# Shaping a minibinder against an Alba-like domain

Target sequence: MEGGEQHPSENLIRVSLKRNWTFYTFLAKKLLHDHEVVELHALDTAIANAVEAAECLIHNGYATLEKMHTDSVEMKRNHGGTIAKAKIFIHLKRTKDFQAIYDSYEKERNERLQSQGIEQEA

Starting binder, 76 residues: MSIEEEVRAMFDRLMRLARRLRKKGYEVNVDAKAVLRILFNKELSRIKDPEKRKEALRGYRKLERKYRRQIEEESR

The two are predicted to dock like this:
Amino acid sequence: MEGGEQHPSENLIRVSLKRNWTFYTFLAKKLLHDHEVVELHALDTAIANAVEAAECLIHNGYATLEKMHTDSVEMKRNHGGTIAKAKIFIHLKRTKDFQAIYDSYEKERNERLQSQGIEQEA
Amino acid sequence: MSIEEEVRAMFDRLMRLARRLRKKGYEVNVDAKAVLRILFNKELSRIKDPEKRKEALRGYRKLERKYRRQIEEESR
């Protein structure tokens, strides 16, 4: 019996600069497979990765944008003062065509891999 | 590509996406001025030369005005 059970934090992706934006696109597709809504959050310059991933998912039909907003988050500096960081919140809702698009992509990818050099199985 | 160019490219992409989605009726609440200021904040604080800091600020204001004009034209 797989867990299948998830809490709100399981559909949240904290986007950073540690990985390329394509990694976050891949991760978001996996989470959209299991969740109707997935959230991308990013701070400062990591916002670029989040926006790129979201644009890719929307363009390719995997998701629609449910909500997008920015906020200014103030953090205390050590021993005085504050520093402001930009934070983006992107809420992506899985399209009703998500599963068909997802399955079609996986089928085409598998066929491409077989045609590249492993087509001799029979 | 410089950090300034990366911030400009990222901001352009964000505003383009925001505009496209607003046209489709999605809820998009992006404070362009606040976001742009915060993104440039660290770079501005590193510039000690007053004249170069003024030049960077002019670039920030020019970009903010560009997007304000685009929003106004879209609303007409």

The target is an Alba-like domain-containing DNA/RNA-binding protein from Euplotidae, and the sequence may represent just one domain. The site combines a helical face, running from T45 to H59, with strands that include M68, T70 and A86. The binder parts in question are its first two helices and the loop between them.

All structures here are computed, and every outcome comes from how well a predicted interface scores, not from measurement. Each step makes one or two swaps in the binder and compares the result with the parent sequence, the best design so far.

## The first helix and the loop

What happens with L17Y in the first helix and V28F in the loop?

The pair ranks lower than the starting design. Both swaps replace aliphatic side chains with larger aromatic rings, but neither the start nor the variant has a reliable modelled position on the target, so contacts cannot explain the drop.

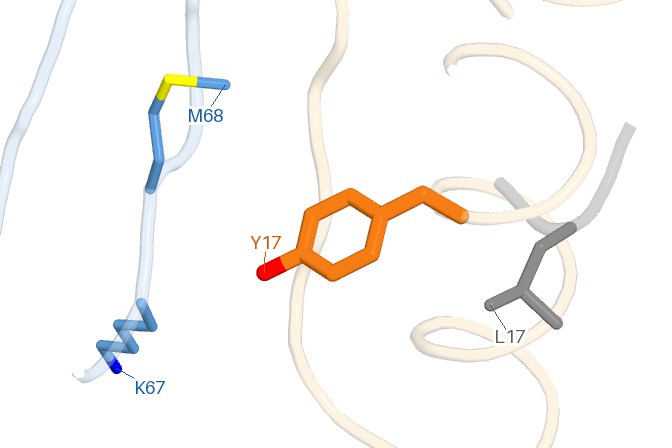
L17Y near target K67 and M68, with the old binder laid onto the new pose; in close-ups the old side chain is gray, the new one orange and target residues blue. Here and below, any dashes link polar atoms that lie close in one sampled model; the text counts only contacts that most of the models share.

How does the loop swap N29A fare?

It comes out behind in the prediction. Alanine removes a polar amide that could make hydrogen bonds, though with the binder's placement still uncertain, no particular bond can be blamed.

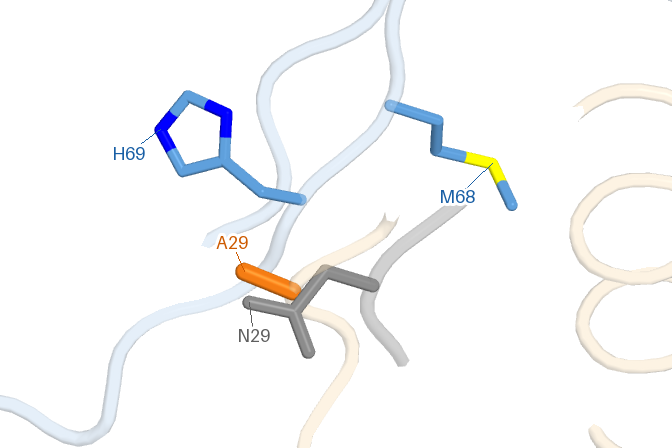
N29A beside target M68 and H69.

What about R13W and L21Y, both in the first helix?

The variant ranks about level with the start, which remains the parent sequence. Trading a positive charge and a leucine for two aromatic rings does not give the binder a settled position.

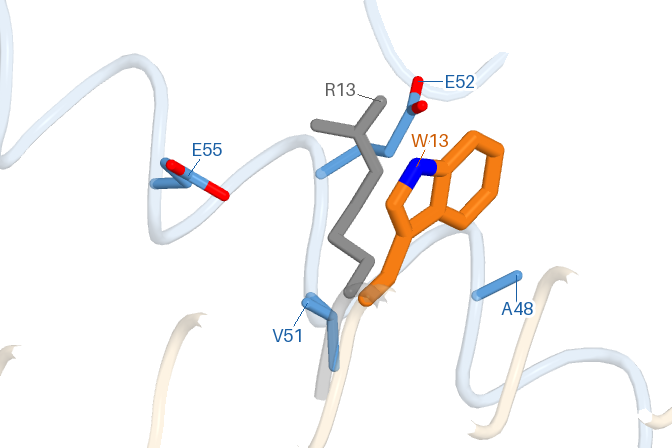
R13W with target A48, V51, E52 and E55.

How do A18P in the first helix and Y26F in the loop compare?

Together they score below the parent sequence, again without a dependable pose. Proline tends to disrupt a helix, and phenylalanine lacks tyrosine's hydroxyl, but this step cannot separate the two effects.

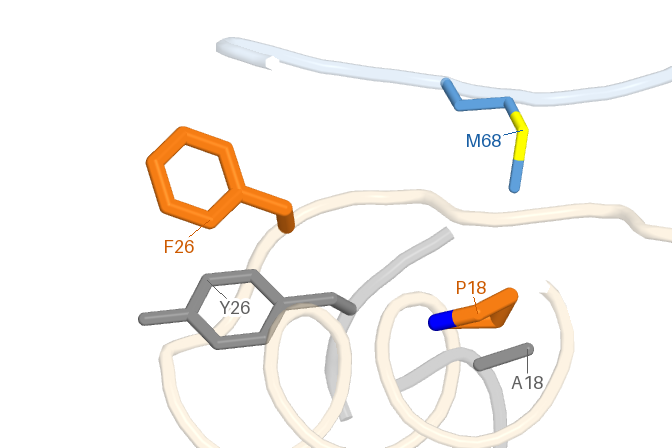
Y26F and A18P with target M68, the old binder laid onto the new pose.

What follows from L17Q in the first helix and E27H in the loop?

This pair ranks worse. One swap makes a hydrophobic position polar and the other removes a negative charge. The complex remains too uncertain to show why the result falls.

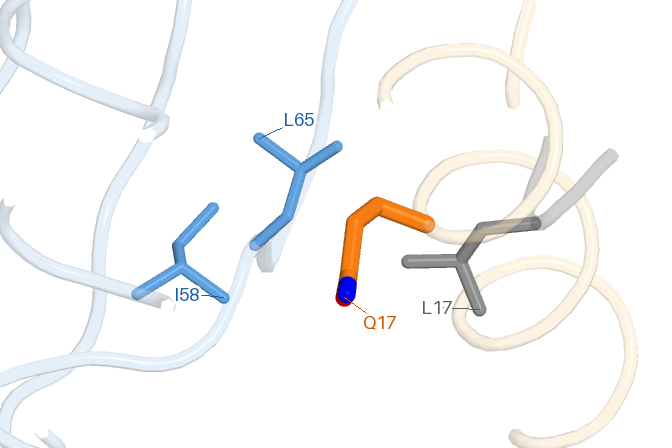
L17Q near target I58 and L65, with the old binder laid onto the new pose.

What does A18L do in the first helix?

It comes out far ahead in the prediction and becomes the parent sequence. The binder now takes a well-defined position, although L18 itself only grazes target V51 and M68. Such light contact seems too little to explain the gain. The longer hydrophobic side chain may also help seat the helix and loop so that neighboring residues meet the target.

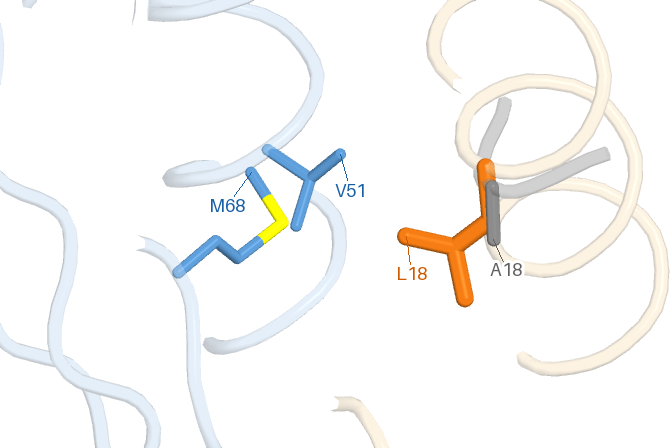
A18L near target V51 and M68, with the old binder laid onto the new pose.

## The loop and its flanking helices

With L18 in place, how does the loop swap Y26Q fare?

It ranks far lower. Y26 rests against target I58, T64 and L65, whereas Q26 only brushes target E66. The binder shifts, and its R13 loses a hydrogen bond to target N49. A flexible polar amide is probably a poor substitute for a ring on this largely hydrophobic patch.

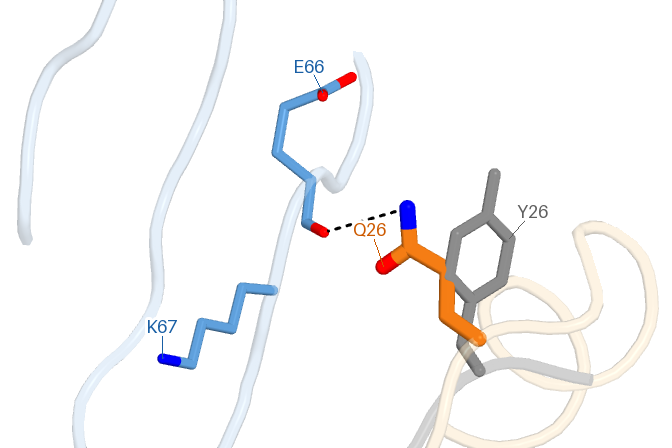
Y26Q near target E66 and K67, with the old binder laid onto the new pose.

What comes of R13D in the first helix with V28G in the loop?

The variant scores far below the parent sequence and has no reliable pose. In the parent, R13 lies against target A48, hydrogen-bonds to N49 and forms a salt bridge with E52, while binder V28 touches target M68. Aspartate would bring a negative charge toward E52, and glycine removes a hydrophobic contact while loosening the loop. Either or both could be responsible.

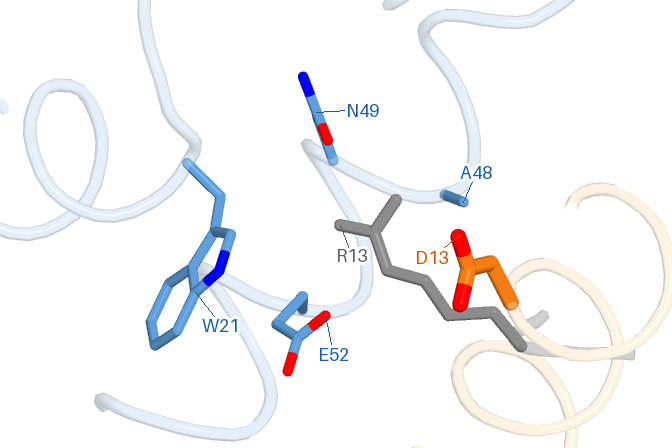
R13D with target W21, A48, N49 and E52, the variant laid onto the earlier design's pose.

What is the effect of N29D in the loop with N41K in the second helix?

The pair ranks higher, and both swaps join L18 in the parent sequence. Like N29, D29 makes backbone-to-backbone hydrogen bonds with target M68 and T70 and leans on H69. Position 41 has no consistent target contact before or after. The new charges may suit their surroundings, but the contacts do not explain the gain, and neither swap can take sole credit.

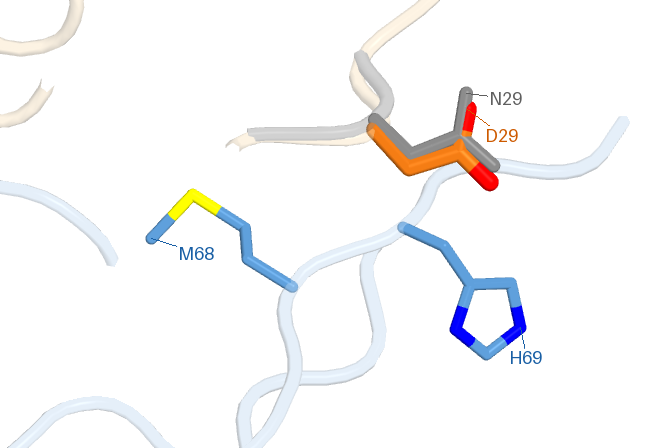
N29D beside target M68 and H69.

How does F11L in the first helix compare?

It ranks worse. Neither residue keeps a contact with the target, and binder D29 even gains a hydrogen bond to target H69. The cost may lie within the binder, where phenylalanine could support the fold better than the smaller leucine.

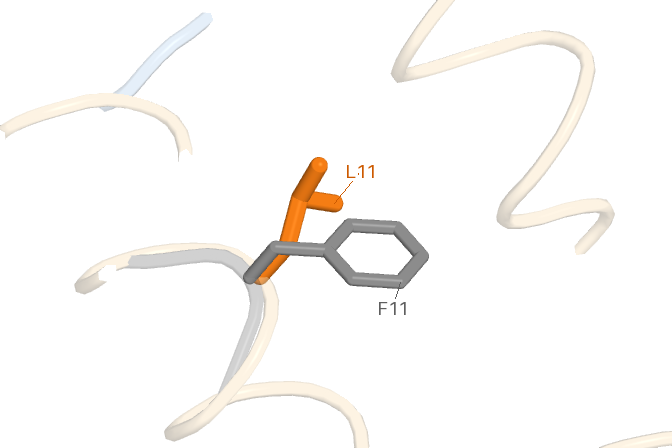
F11L, with no target residue close enough to draw.

What happens with I38A in the second helix?

The swap is predicted to destabilize the complex greatly. I38 sits against target S72, A84, K85 and A86, while A38 meets D44 instead. The binder moves, its K41 gains a salt bridge with target D44, and its M10 leaves target T45 and A48. Isoleucine's bulk seems to hold this helix against the strands in the parent's arrangement.

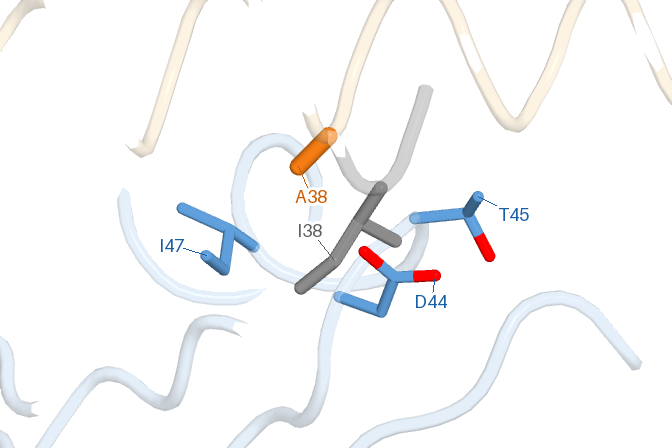
I38A near target D44, T45 and I47, with the old binder laid onto the new pose.

## Along the two helices

What does L18V do in the first helix?

It comes out far behind in the prediction. The light contacts with target V51 and M68 disappear, binder L14 loses target V51, and binder V35 loses target A86. Valine is hydrophobic too, but it is shorter and less suited to a helix. Since alanine also does poorly here, leucine's reach may be what matters.

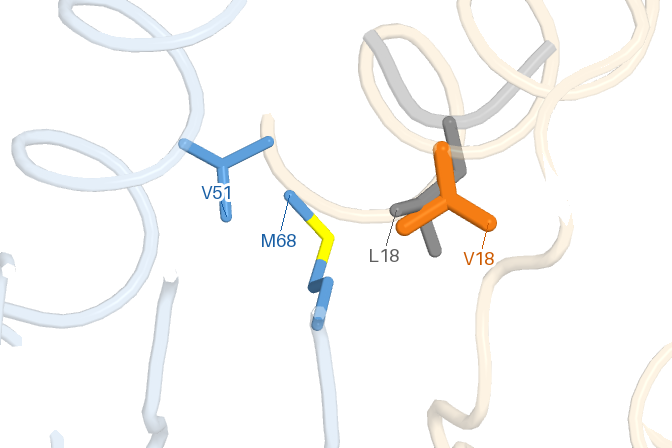
L18V near target V51 and M68.

And M10V, earlier in the same helix?

This ranks far lower. M10 covers target T45 and A48, but V10 keeps only A48. As the pose shifts, binder R13 leaves target A48 and N49 and forms a salt bridge with E55. Methionine's length may help keep the helix in its original alignment.

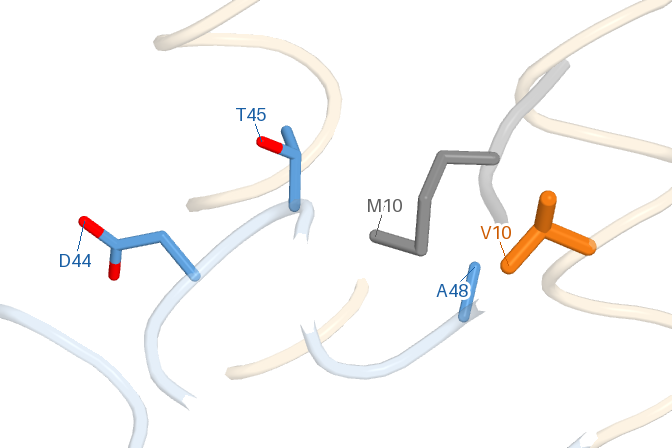
M10V with target D44, T45 and A48.

How does E6K in the first helix fare alongside I38A?

The combination scores far below the parent sequence. Position 6 has no lasting target contact with either side chain. Position 38 again leaves the strands, this time for target D44 and I47, and binder R13 loses its hydrogen bond to target N49. The loss resembles that of I38A alone, so it says little about E6K.

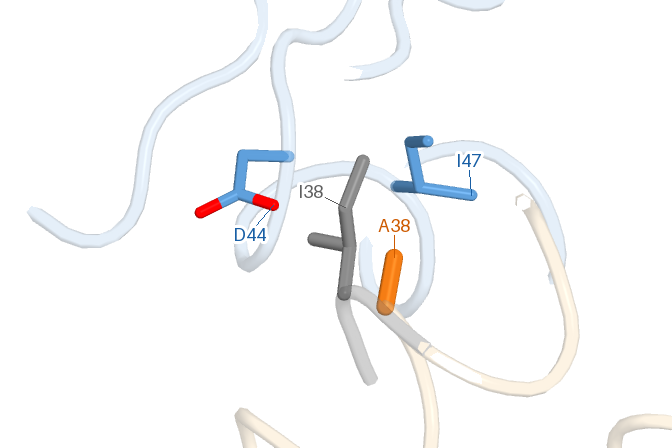
I38A near target D44 and I47, with the old binder laid onto the new pose.

What does E6K do by itself?

It also ranks far worse. Although position 6 still makes no steady contact, the binder shifts: its M10 loses target T45, and its R13 and R16 form salt bridges with target E55. Reversing the charge may alter how the helix approaches the target, but no direct contact accounts for it.

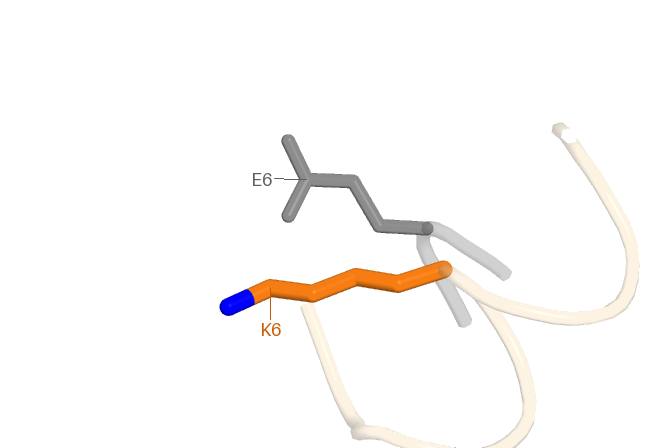
E6K, with the old binder laid onto the new pose and no target residue close enough to draw.

## Charged and aromatic contacts

What follows from K42F in the second helix?

The swap is predicted to destabilize the complex sharply, leaving no dependable pose. K42 forms a salt bridge with target D44 and lies against I83. Phenylalanine offers hydrophobic surface but cannot pair with the acid, which suggests that the charge matters here.

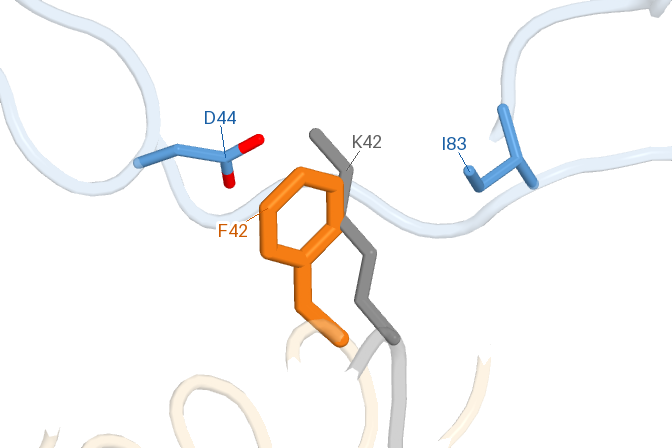
K42F with target D44 and I83, the variant laid onto the earlier design's pose.

How does Y26W compare in the loop?

It ranks far lower, and the binder's position becomes uncertain. Tryptophan is aromatic, but its double ring may not fit where tyrosine meets target I58, T64 and L65. Taken with the glutamine result, this suggests that both shape and chemistry count.

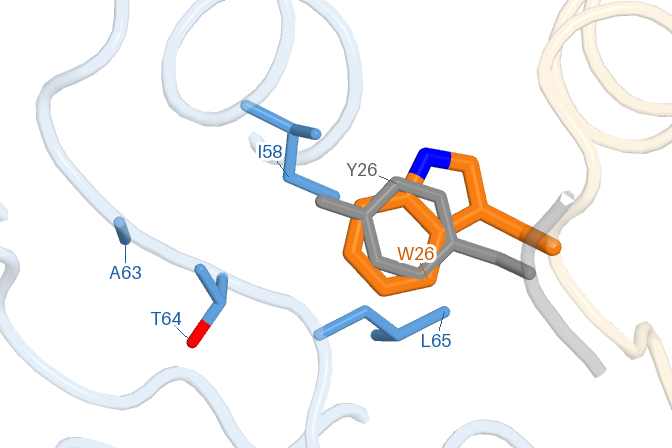
Y26W with target I58, A63, T64 and L65.

What about R13K in the first helix and K33D in the second?

They come out behind in the prediction. K13 keeps the salt bridge with target E52 but loses arginine's contact with A48 and hydrogen bond to N49. Position 33 has no steady target contact either way, while binder V35 loses target T70. Arginine's broader hydrogen-bonding group plausibly serves better, though K33D may share the blame.

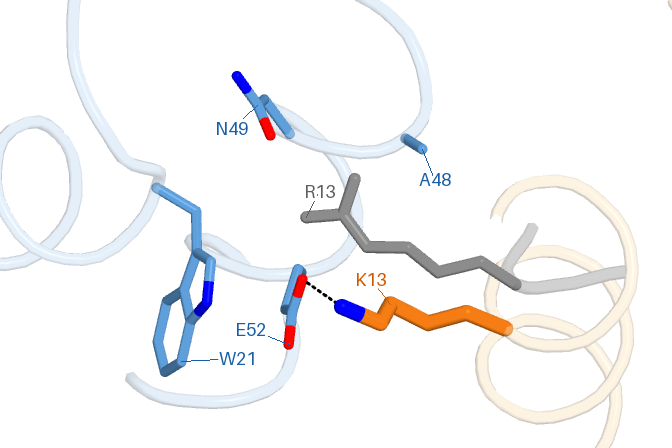
R13K with target W21, A48, N49 and E52.

What happens when M10V and I38A are combined?

The pair ranks about even with the parent sequence and is not carried forward. This is striking, since each swap alone ranks far worse. In a shifted pose, V10 meets target A48, V51 and E52, A38 meets target D44, and binder R13 forms a salt bridge with target E55. The two smaller side chains may together allow another fit, so the value of each position seems to depend on the other.

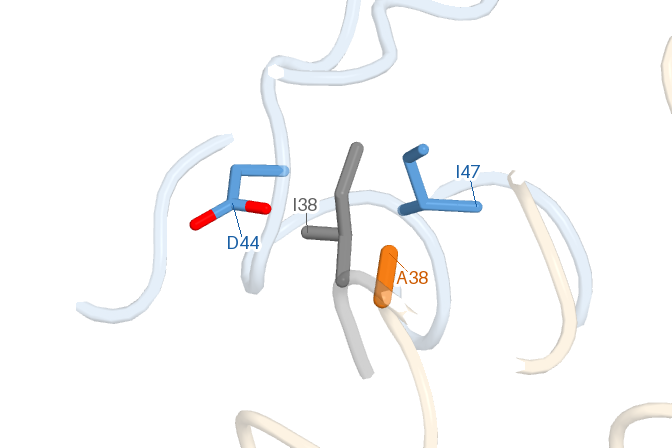
I38A near target D44 and I47, with the old binder laid onto the new pose.

## The whole interface

The best design carries A18L, N29D and N41K. It ranks far higher than the start and has a confidently predicted interface.

Final sequence: MSIEEEVRAMFDRLMRLLRRLRKKGYEVDVDAKAVLRILFKKELSRIKDPEKRKEALRGYRKLERKYRRQIEEESR

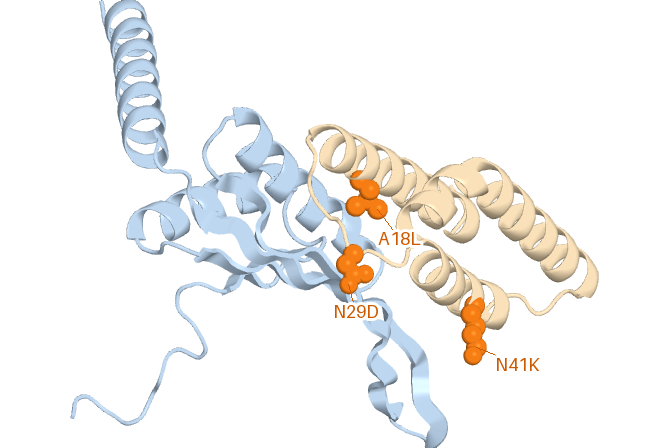
The final complex, with the target pale blue, the binder pale orange and side chains that differ from the start shown as orange spheres.

What does this target want from a binder?

The predictions favor hydrophobic side chains along the target's helical face, supplied by binder M10, L14, L17 and L21, with leucine rather than alanine or valine at 18. Positive charges border that patch: binder R13 pairs with target E52 and hydrogen-bonds to N49, while binder R20 and K24 pair with target E55.

In the loop, the models favor tyrosine at 26, valines at 28 and 30 against target M68, and a backbone that hydrogen-bonds to target M68 and T70. D29 and K41 are favored as a pair. The second helix rests on the target's strands through V35 and I38, and its K42 pairs with target D44. Several of these contacts are never tested by a single swap.

The predictions argue against glutamine or tryptophan at binder position 26, phenylalanine at 42, and shortening M10 or I38 alone. They also disfavor E6K and F11L, even though neither position keeps a contact with the target.